# Side-chain substitutions in a minibinder for TsaE

The target is the tRNA threonylcarbamoyladenosine biosynthesis protein TsaE from a Gammaproteobacteria bacterium.

Target sequence: MKPLLSESETKNFGFKLAECLCNSPVKSSVIYLKGDLGSGKTTFAKGFLDGMGFLGNVTSPTYTLIEIYNTRVYDVYHIDLYRIDTRKEIIELELHEEPVSSNPFIFLIEWPERGIPDILPPDLEIIFSLGQLSNQRIPDVACNSKKLGNILNCWLK

Starting minibinder, 66 residues: SDEAVKAELLRIMRRLARRGYLDHEIQQAMERRMEELGLGESQKRRMSIFVVRWLIFDKAKRRRDR

This is the structural model for those sequences.
């Protein structure tokens, strides 16, 4: 993957994925965001929510573990498991289940390794690593769902 | 107590949901209410989990189908 050279480019990377999804027939997707602290996961998530057209305040899921965004096309669940303390908390959140609502949905999960195997498996995984320069981020994308093939062509071209 | 806080938050969340507030708006209102109540870090965390679980799963399940 081509390096992302700035916070703005990382944000746009998320924005573009959201646009591609909004213009697609995909009803649901579980997206894992992996990488070390400061690797660009949260910046990507903010760009993604911007691309979903969410007009409200975007807040960090620091204490809530989950922030819920009702957007025009999808209900977006921004999940950050970095601060998860116990498996009991993972189970109580019921993230191994789809939302009860029939609306199209996106789970956008940071630090998913802290919830595996008690969370939904991914349709898409993005692994952010640091590049050669201090401001560079290198995204590696793995798609685990055939239905997202057209999304990858839209997003990564 | 946790049960007393849960009962108050649930009452407010149900009212806001009936008035058509978005889940994000309800969640933010509950965070503000928890701050007003002066909850400690541990209790605030447990109540935050209660709130999001209700919004994602319990709100929709409470529709009467009987």

All structures and effects on binding described here are computed predictions, not laboratory measurements.

## Trial 1: H24N/R53Y

H24N/R53Y is predicted to be neutral relative to the starting design, which remains the template, meaning the best design so far. In binder helix 2, His24 rests against target Phe54 and Tyr69 and hydrogen-bonds to the Ile68 backbone. Asn24 trades these contacts for a backbone hydrogen bond to target Asn70.

In helix 3, Tyr53 lies against target Glu94 but cannot keep the salt bridge made by Arg53. The effects of the two substitutions may offset each other.

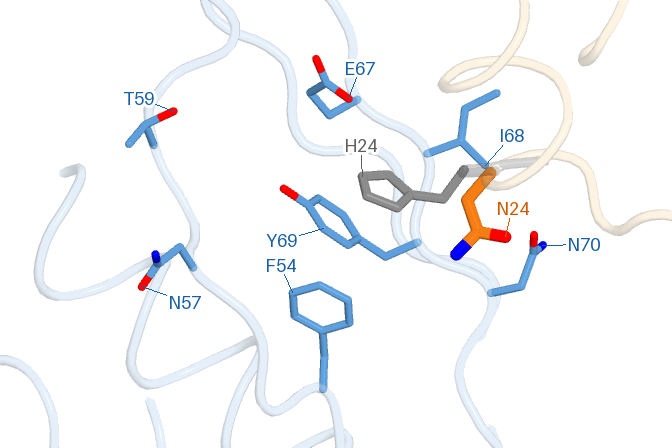
H24N near target Phe54, Ile68, Tyr69 and Asn70, with the old side chain in gray, the new one in orange and target residues in blue. Throughout, dashed lines are the polar contacts of just the one model drawn; the discussion ignores those that don't recur across predictions.

## Trial 2: Q28R

Q28R is predicted to stabilize the complex and joins the template. Binder Gln28, in helix 2, only grazes target Asn57 and Thr59, whereas arginine forms a salt bridge with Glu67 on a target strand. The gain probably comes from placing a long, positive side chain within reach of that carboxylate.

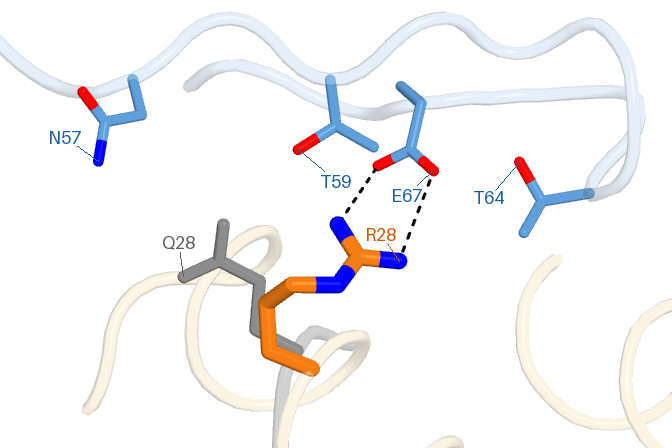
Q28R with target Asn57, Thr59, Thr64 and Glu67.

## Trial 3: R45L

R45L is computed to be unfavorable, so the template keeps Arg45. From binder helix 3, this arginine pairs with target Asp85 and Glu89 and donates a hydrogen bond to the Arg83 backbone. Leucine can do neither. It finds a hydrophobic partner in target Leu65, which apparently does not repay the loss.

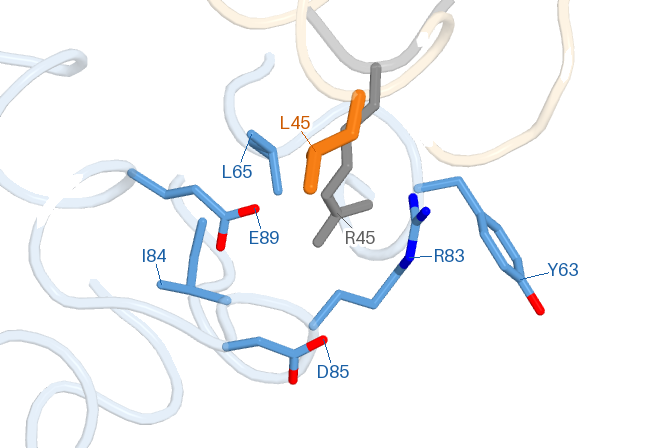
R45L among target Leu65, Arg83, Asp85 and Glu89.

## Trial 4: R28T

The R28T substitution is predicted to be deleterious and is dropped. Short and uncharged, binder Thr28 loses the salt bridge to target Glu67 and finds no lasting contact in its place. This supports the idea that the charge pair is what makes Arg28 useful.

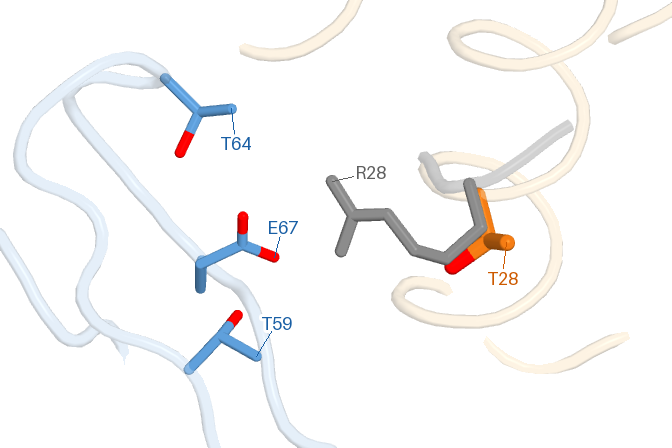
R28T with target Thr59, Thr64 and Glu67.

## Trial 5: D23T

D23T is predicted to destabilize the complex severely, and the template is unchanged. Early in binder helix 2, Thr23 still touches target Ile68 and keeps its backbone hydrogen bond to Asn70. However, the other contacts between Asp23 and that asparagine disappear, as does the one from neighboring binder Leu22. Threonine branches close to the backbone and is often awkward in helices, so its shape may disturb this segment.

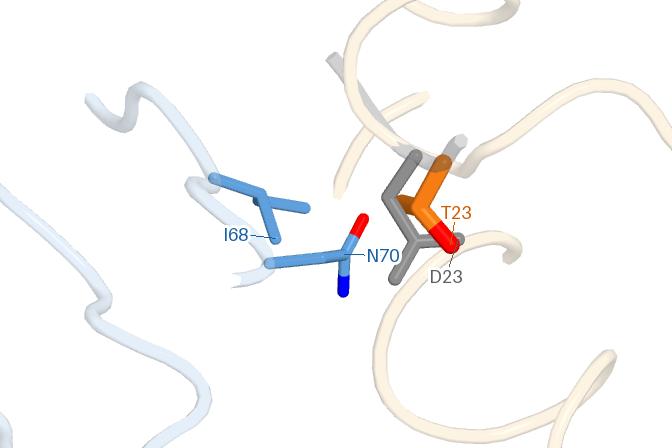
D23T beside target Ile68 and Asn70.

## Trial 6: L55Y

L55Y is computed to be strongly unfavorable, so Leu55 stays. Either side chain at this helix 3 position leans on target Ile68. With tyrosine, though, binder Leu22 loses touch with target Asn70, and binder Asp23 loses its hydrogen bonds there. The larger ring may shift how the binder sits, at a cost that new hydrogen bonds from binder Arg28 to target Asn57 and Tyr69 do not cover.

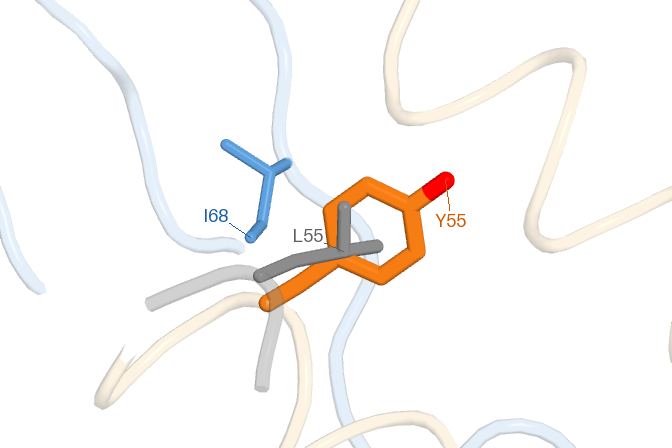
L55Y beside target Ile68.

## Trial 7: R28K

R28K is predicted to be neutral, and the template retains arginine. Binder Lys28 preserves the salt bridge to target Glu67, suggesting that reach and positive charge matter more here than the particular group carrying the charge.

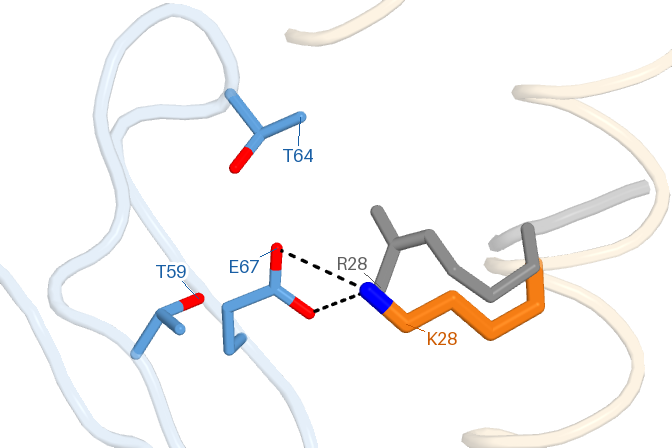
R28K with target Thr59, Thr64 and Glu67.

## Trial 8: A60M

With A60M, the computed stability of the complex hardly moves, and the substitution is not kept. Binder Ala60, late in helix 3, sits against target loop residues Val100 and Ser101. Methionine contacts only Val100, so its extra length seems to find no pocket to fill.

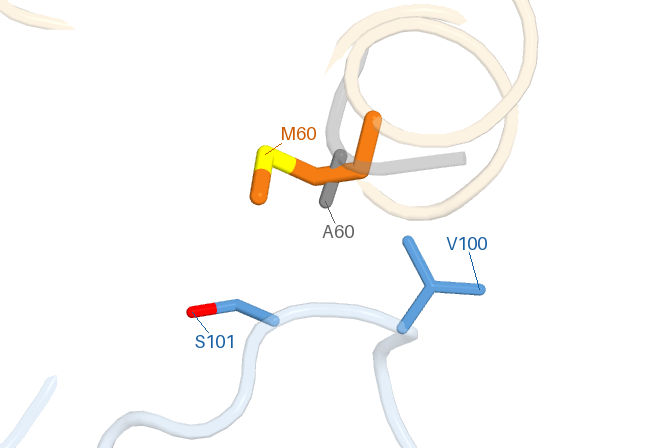
A60M next to target Val100 and Ser101.

## Trial 9: L22T

L22T is predicted to be highly beneficial and enters the template alongside Q28R. In the binder loop before helix 2, both leucine and threonine touch target Asn70. The differences lie next door: binder His24 gains hydrogen bonds to the target Ile68 backbone and, through its own backbone, to Asn70, while binder Asp23 gives up its side-chain bond to Asn70. A smaller, polar loop residue may let the start of the helix settle better against the target strand.

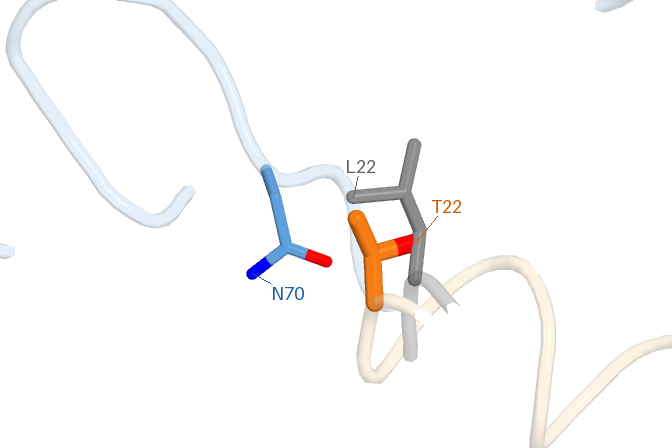
L22T beside target Asn70.

## Trial 10: E31R/R53E

Together, E31R/R53E are predicted to destabilize the complex greatly, and neither is retained. In binder helix 2, Glu31 touches target Thr64, whereas Arg31 makes a salt bridge with Glu67. In helix 3, Glu53 replaces the salt bridge to target Glu94 with a close approach of negative charges. That repulsion is a plausible cause, although the trial does not separate the substitutions.

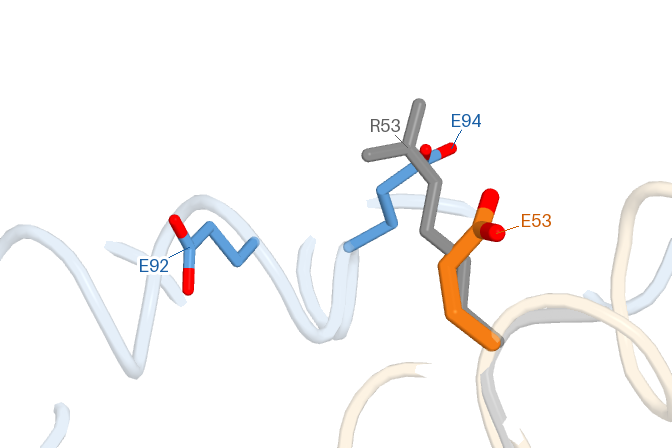
R53E with target Glu92 and Glu94.

## Trial 11: R28K

On the template that now carries Thr22, R28K is again predicted to be neutral, so Arg28 remains. Binder Lys28 pairs with target Glu67 and adds a hydrogen bond to Thr59. Meanwhile, binder Glu31 comes near the like-charged Glu67, which might cancel any gain.

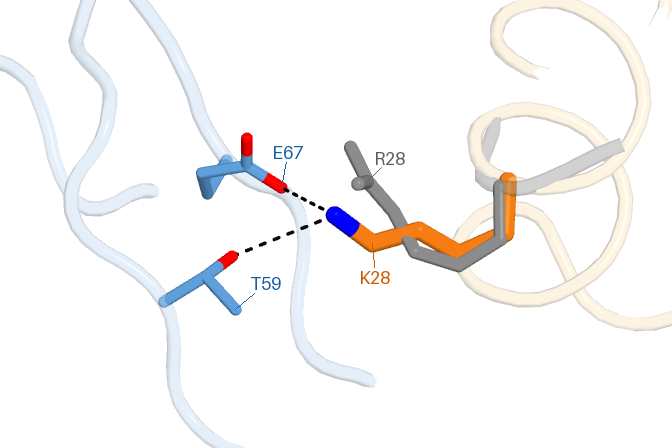
R28K with target Thr59 and Glu67.

## Trial 12: R62V

R62V is computed to be neither favorable nor unfavorable, leaving the template as it is. Neither arginine nor valine at this binder loop position holds a contact with the target. Elsewhere, binder Asp23 regains its side-chain bond to target Asn70 but approaches target Asp75, and binder Ile56 slips away from target Ile66 and Ile68.

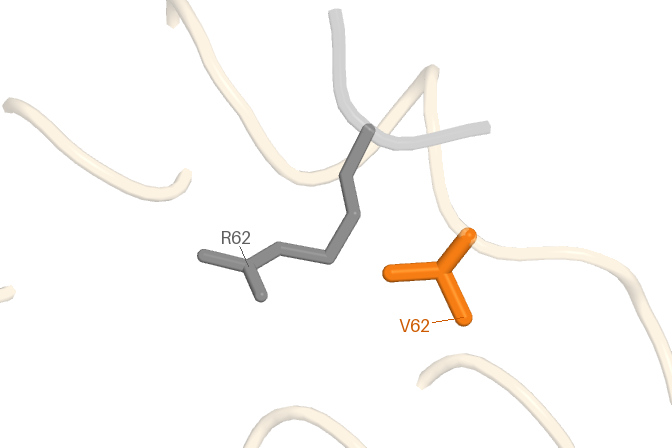
R62V, with the old binder laid onto the new pose and no target residue close enough to draw.

## Trial 13: D23A

D23A is predicted to be neutral and does not replace the template. Like aspartate, binder Ala23 touches target Ile68 and bonds to Asn70 through its backbone, so the carboxylate appears dispensable on this template. Tolerance of small, helix-friendly alanine fits the idea that threonine's problem is shape, though D23T was tested with Leu22 still present.

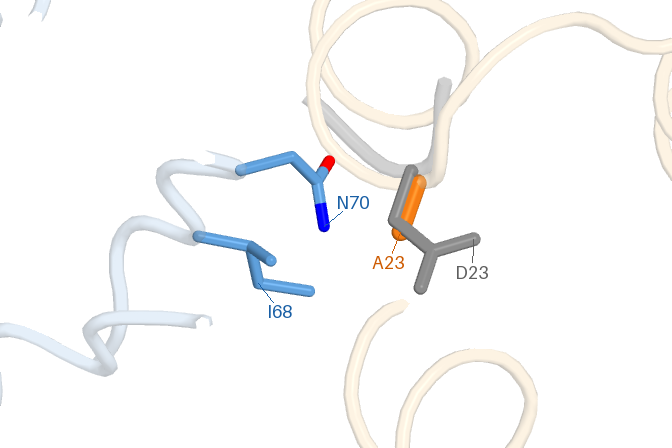
D23A beside target Ile68 and Asn70.

## Trial 14: H24N

On its own, H24N is computed to be unfavorable, and His24 stays. Binder Asn24 keeps the hydrogen bonds to target Ile68 and Asn70 and still touches Phe54, but no longer rests on Tyr69. The salt bridge from binder Arg53 to target Glu94 also disappears.

Histidine's ring probably suits this aromatic patch better than a small amide. The neutral result in trial 1 involved both another template and an accompanying substitution, so it need not carry over.

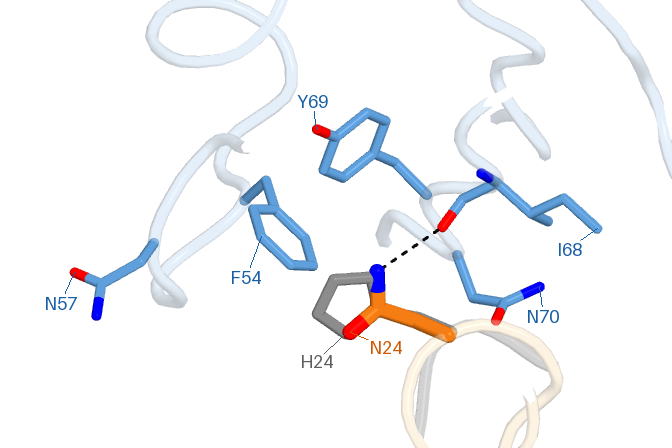
H24N near target Phe54, Ile68, Tyr69 and Asn70.

## Trial 15: D23A/R62V

The combination D23A/R62V is predicted to be beneficial and becomes the template, although each substitution alone is computed to be neutral. Binder Ala23 keeps aspartate's contacts with target Ile68 and Asn70, and binder Val62 stays clear of the target. Binder Ile56 even loses contact with target Ile66 and Ile68, as does binder Lys61 with target Val100. The contacts do not explain this gain.

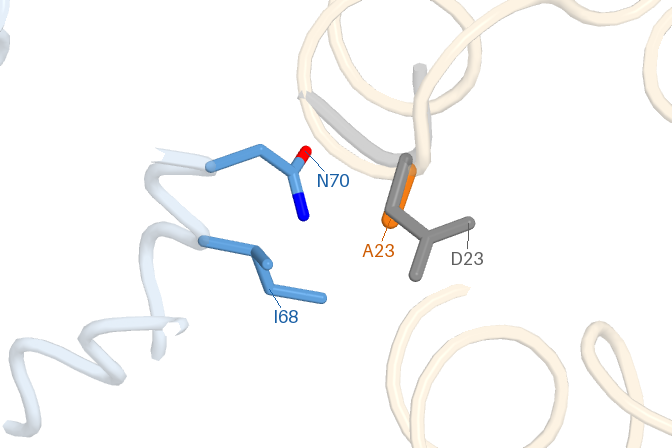
D23A with target Ile68 and Asn70.

## Trial 16: E31Y/I56Y

E31Y/I56Y is predicted to be strongly deleterious and is discarded. Binder Tyr31 rests on target Tyr63, where glutamate only skims Thr64. In helix 3, Tyr56 keeps isoleucine's contacts with target Tyr77 and Pro99 and adds Ile68, but loses a backbone-to-backbone hydrogen bond with Val100.

Farther away, binder Thr22 and Ala23 release target Asn70, and binder His24 leaves target Phe54. Added bulk may pry the binder out of position, but neither tyrosine can be blamed individually.

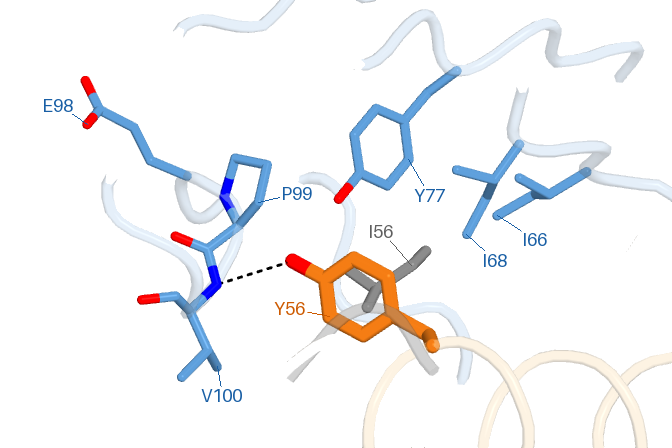
I56Y among target Ile68, Tyr77, Pro99 and Val100.

## What this target wants from a binder

The best design is the variant from trial 15, carrying L22T/D23A/Q28R/R62V. It is computed to be far more favorable than the start, and its interface is predicted with confidence.

Its sequence: SDEAVKAELLRIMRRLARRGYTAHEIQRAMERRMEELGLGESQKRRMSIFVVRWLIFDKAKVRRDR

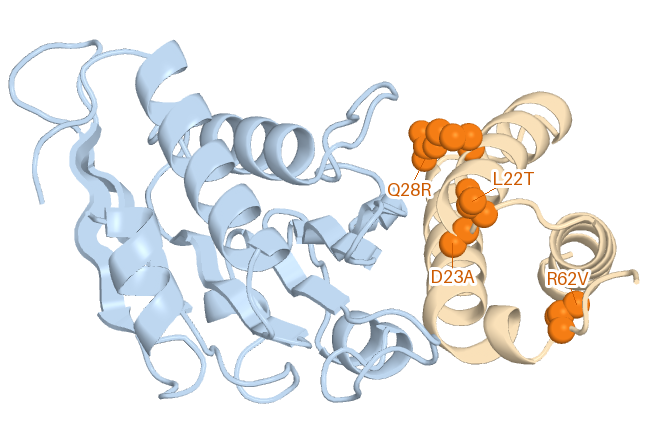
The whole final complex, with the target in pale blue, the binder in pale orange and side chains that differ from the start as orange spheres.

The predictions favor a binder that lies closely along the target strand from Ile66 to Asn70. On the binder, that means threonine over leucine at position 22, alanine at 23 (a gain only alongside Val62), and the His24 ring against target Phe54 and Tyr69. Binder Gln27, never varied, hydrogen-bonds to the strand's backbone.

They also favor long, positive side chains facing the target's acids: binder Arg28 or Lys28 for Glu67, Arg45 for Asp85 and Glu89, and probably Arg53 for Glu94, though position 53 is never changed alone. Binder Ile49, Val52, Leu55, Ile56 and Phe57 supply a hydrophobic face on helix 3, and alanine suffices at 60.

The predictions argue against threonine at binder position 23 or 28, asparagine alone at 24, leucine at 45 and tyrosine at 55, as well as the pairs E31R/R53E and E31Y/I56Y. Several of the largest predicted losses coincide with lost contacts at target Asn70, so that region is worth checking even after a distant substitution.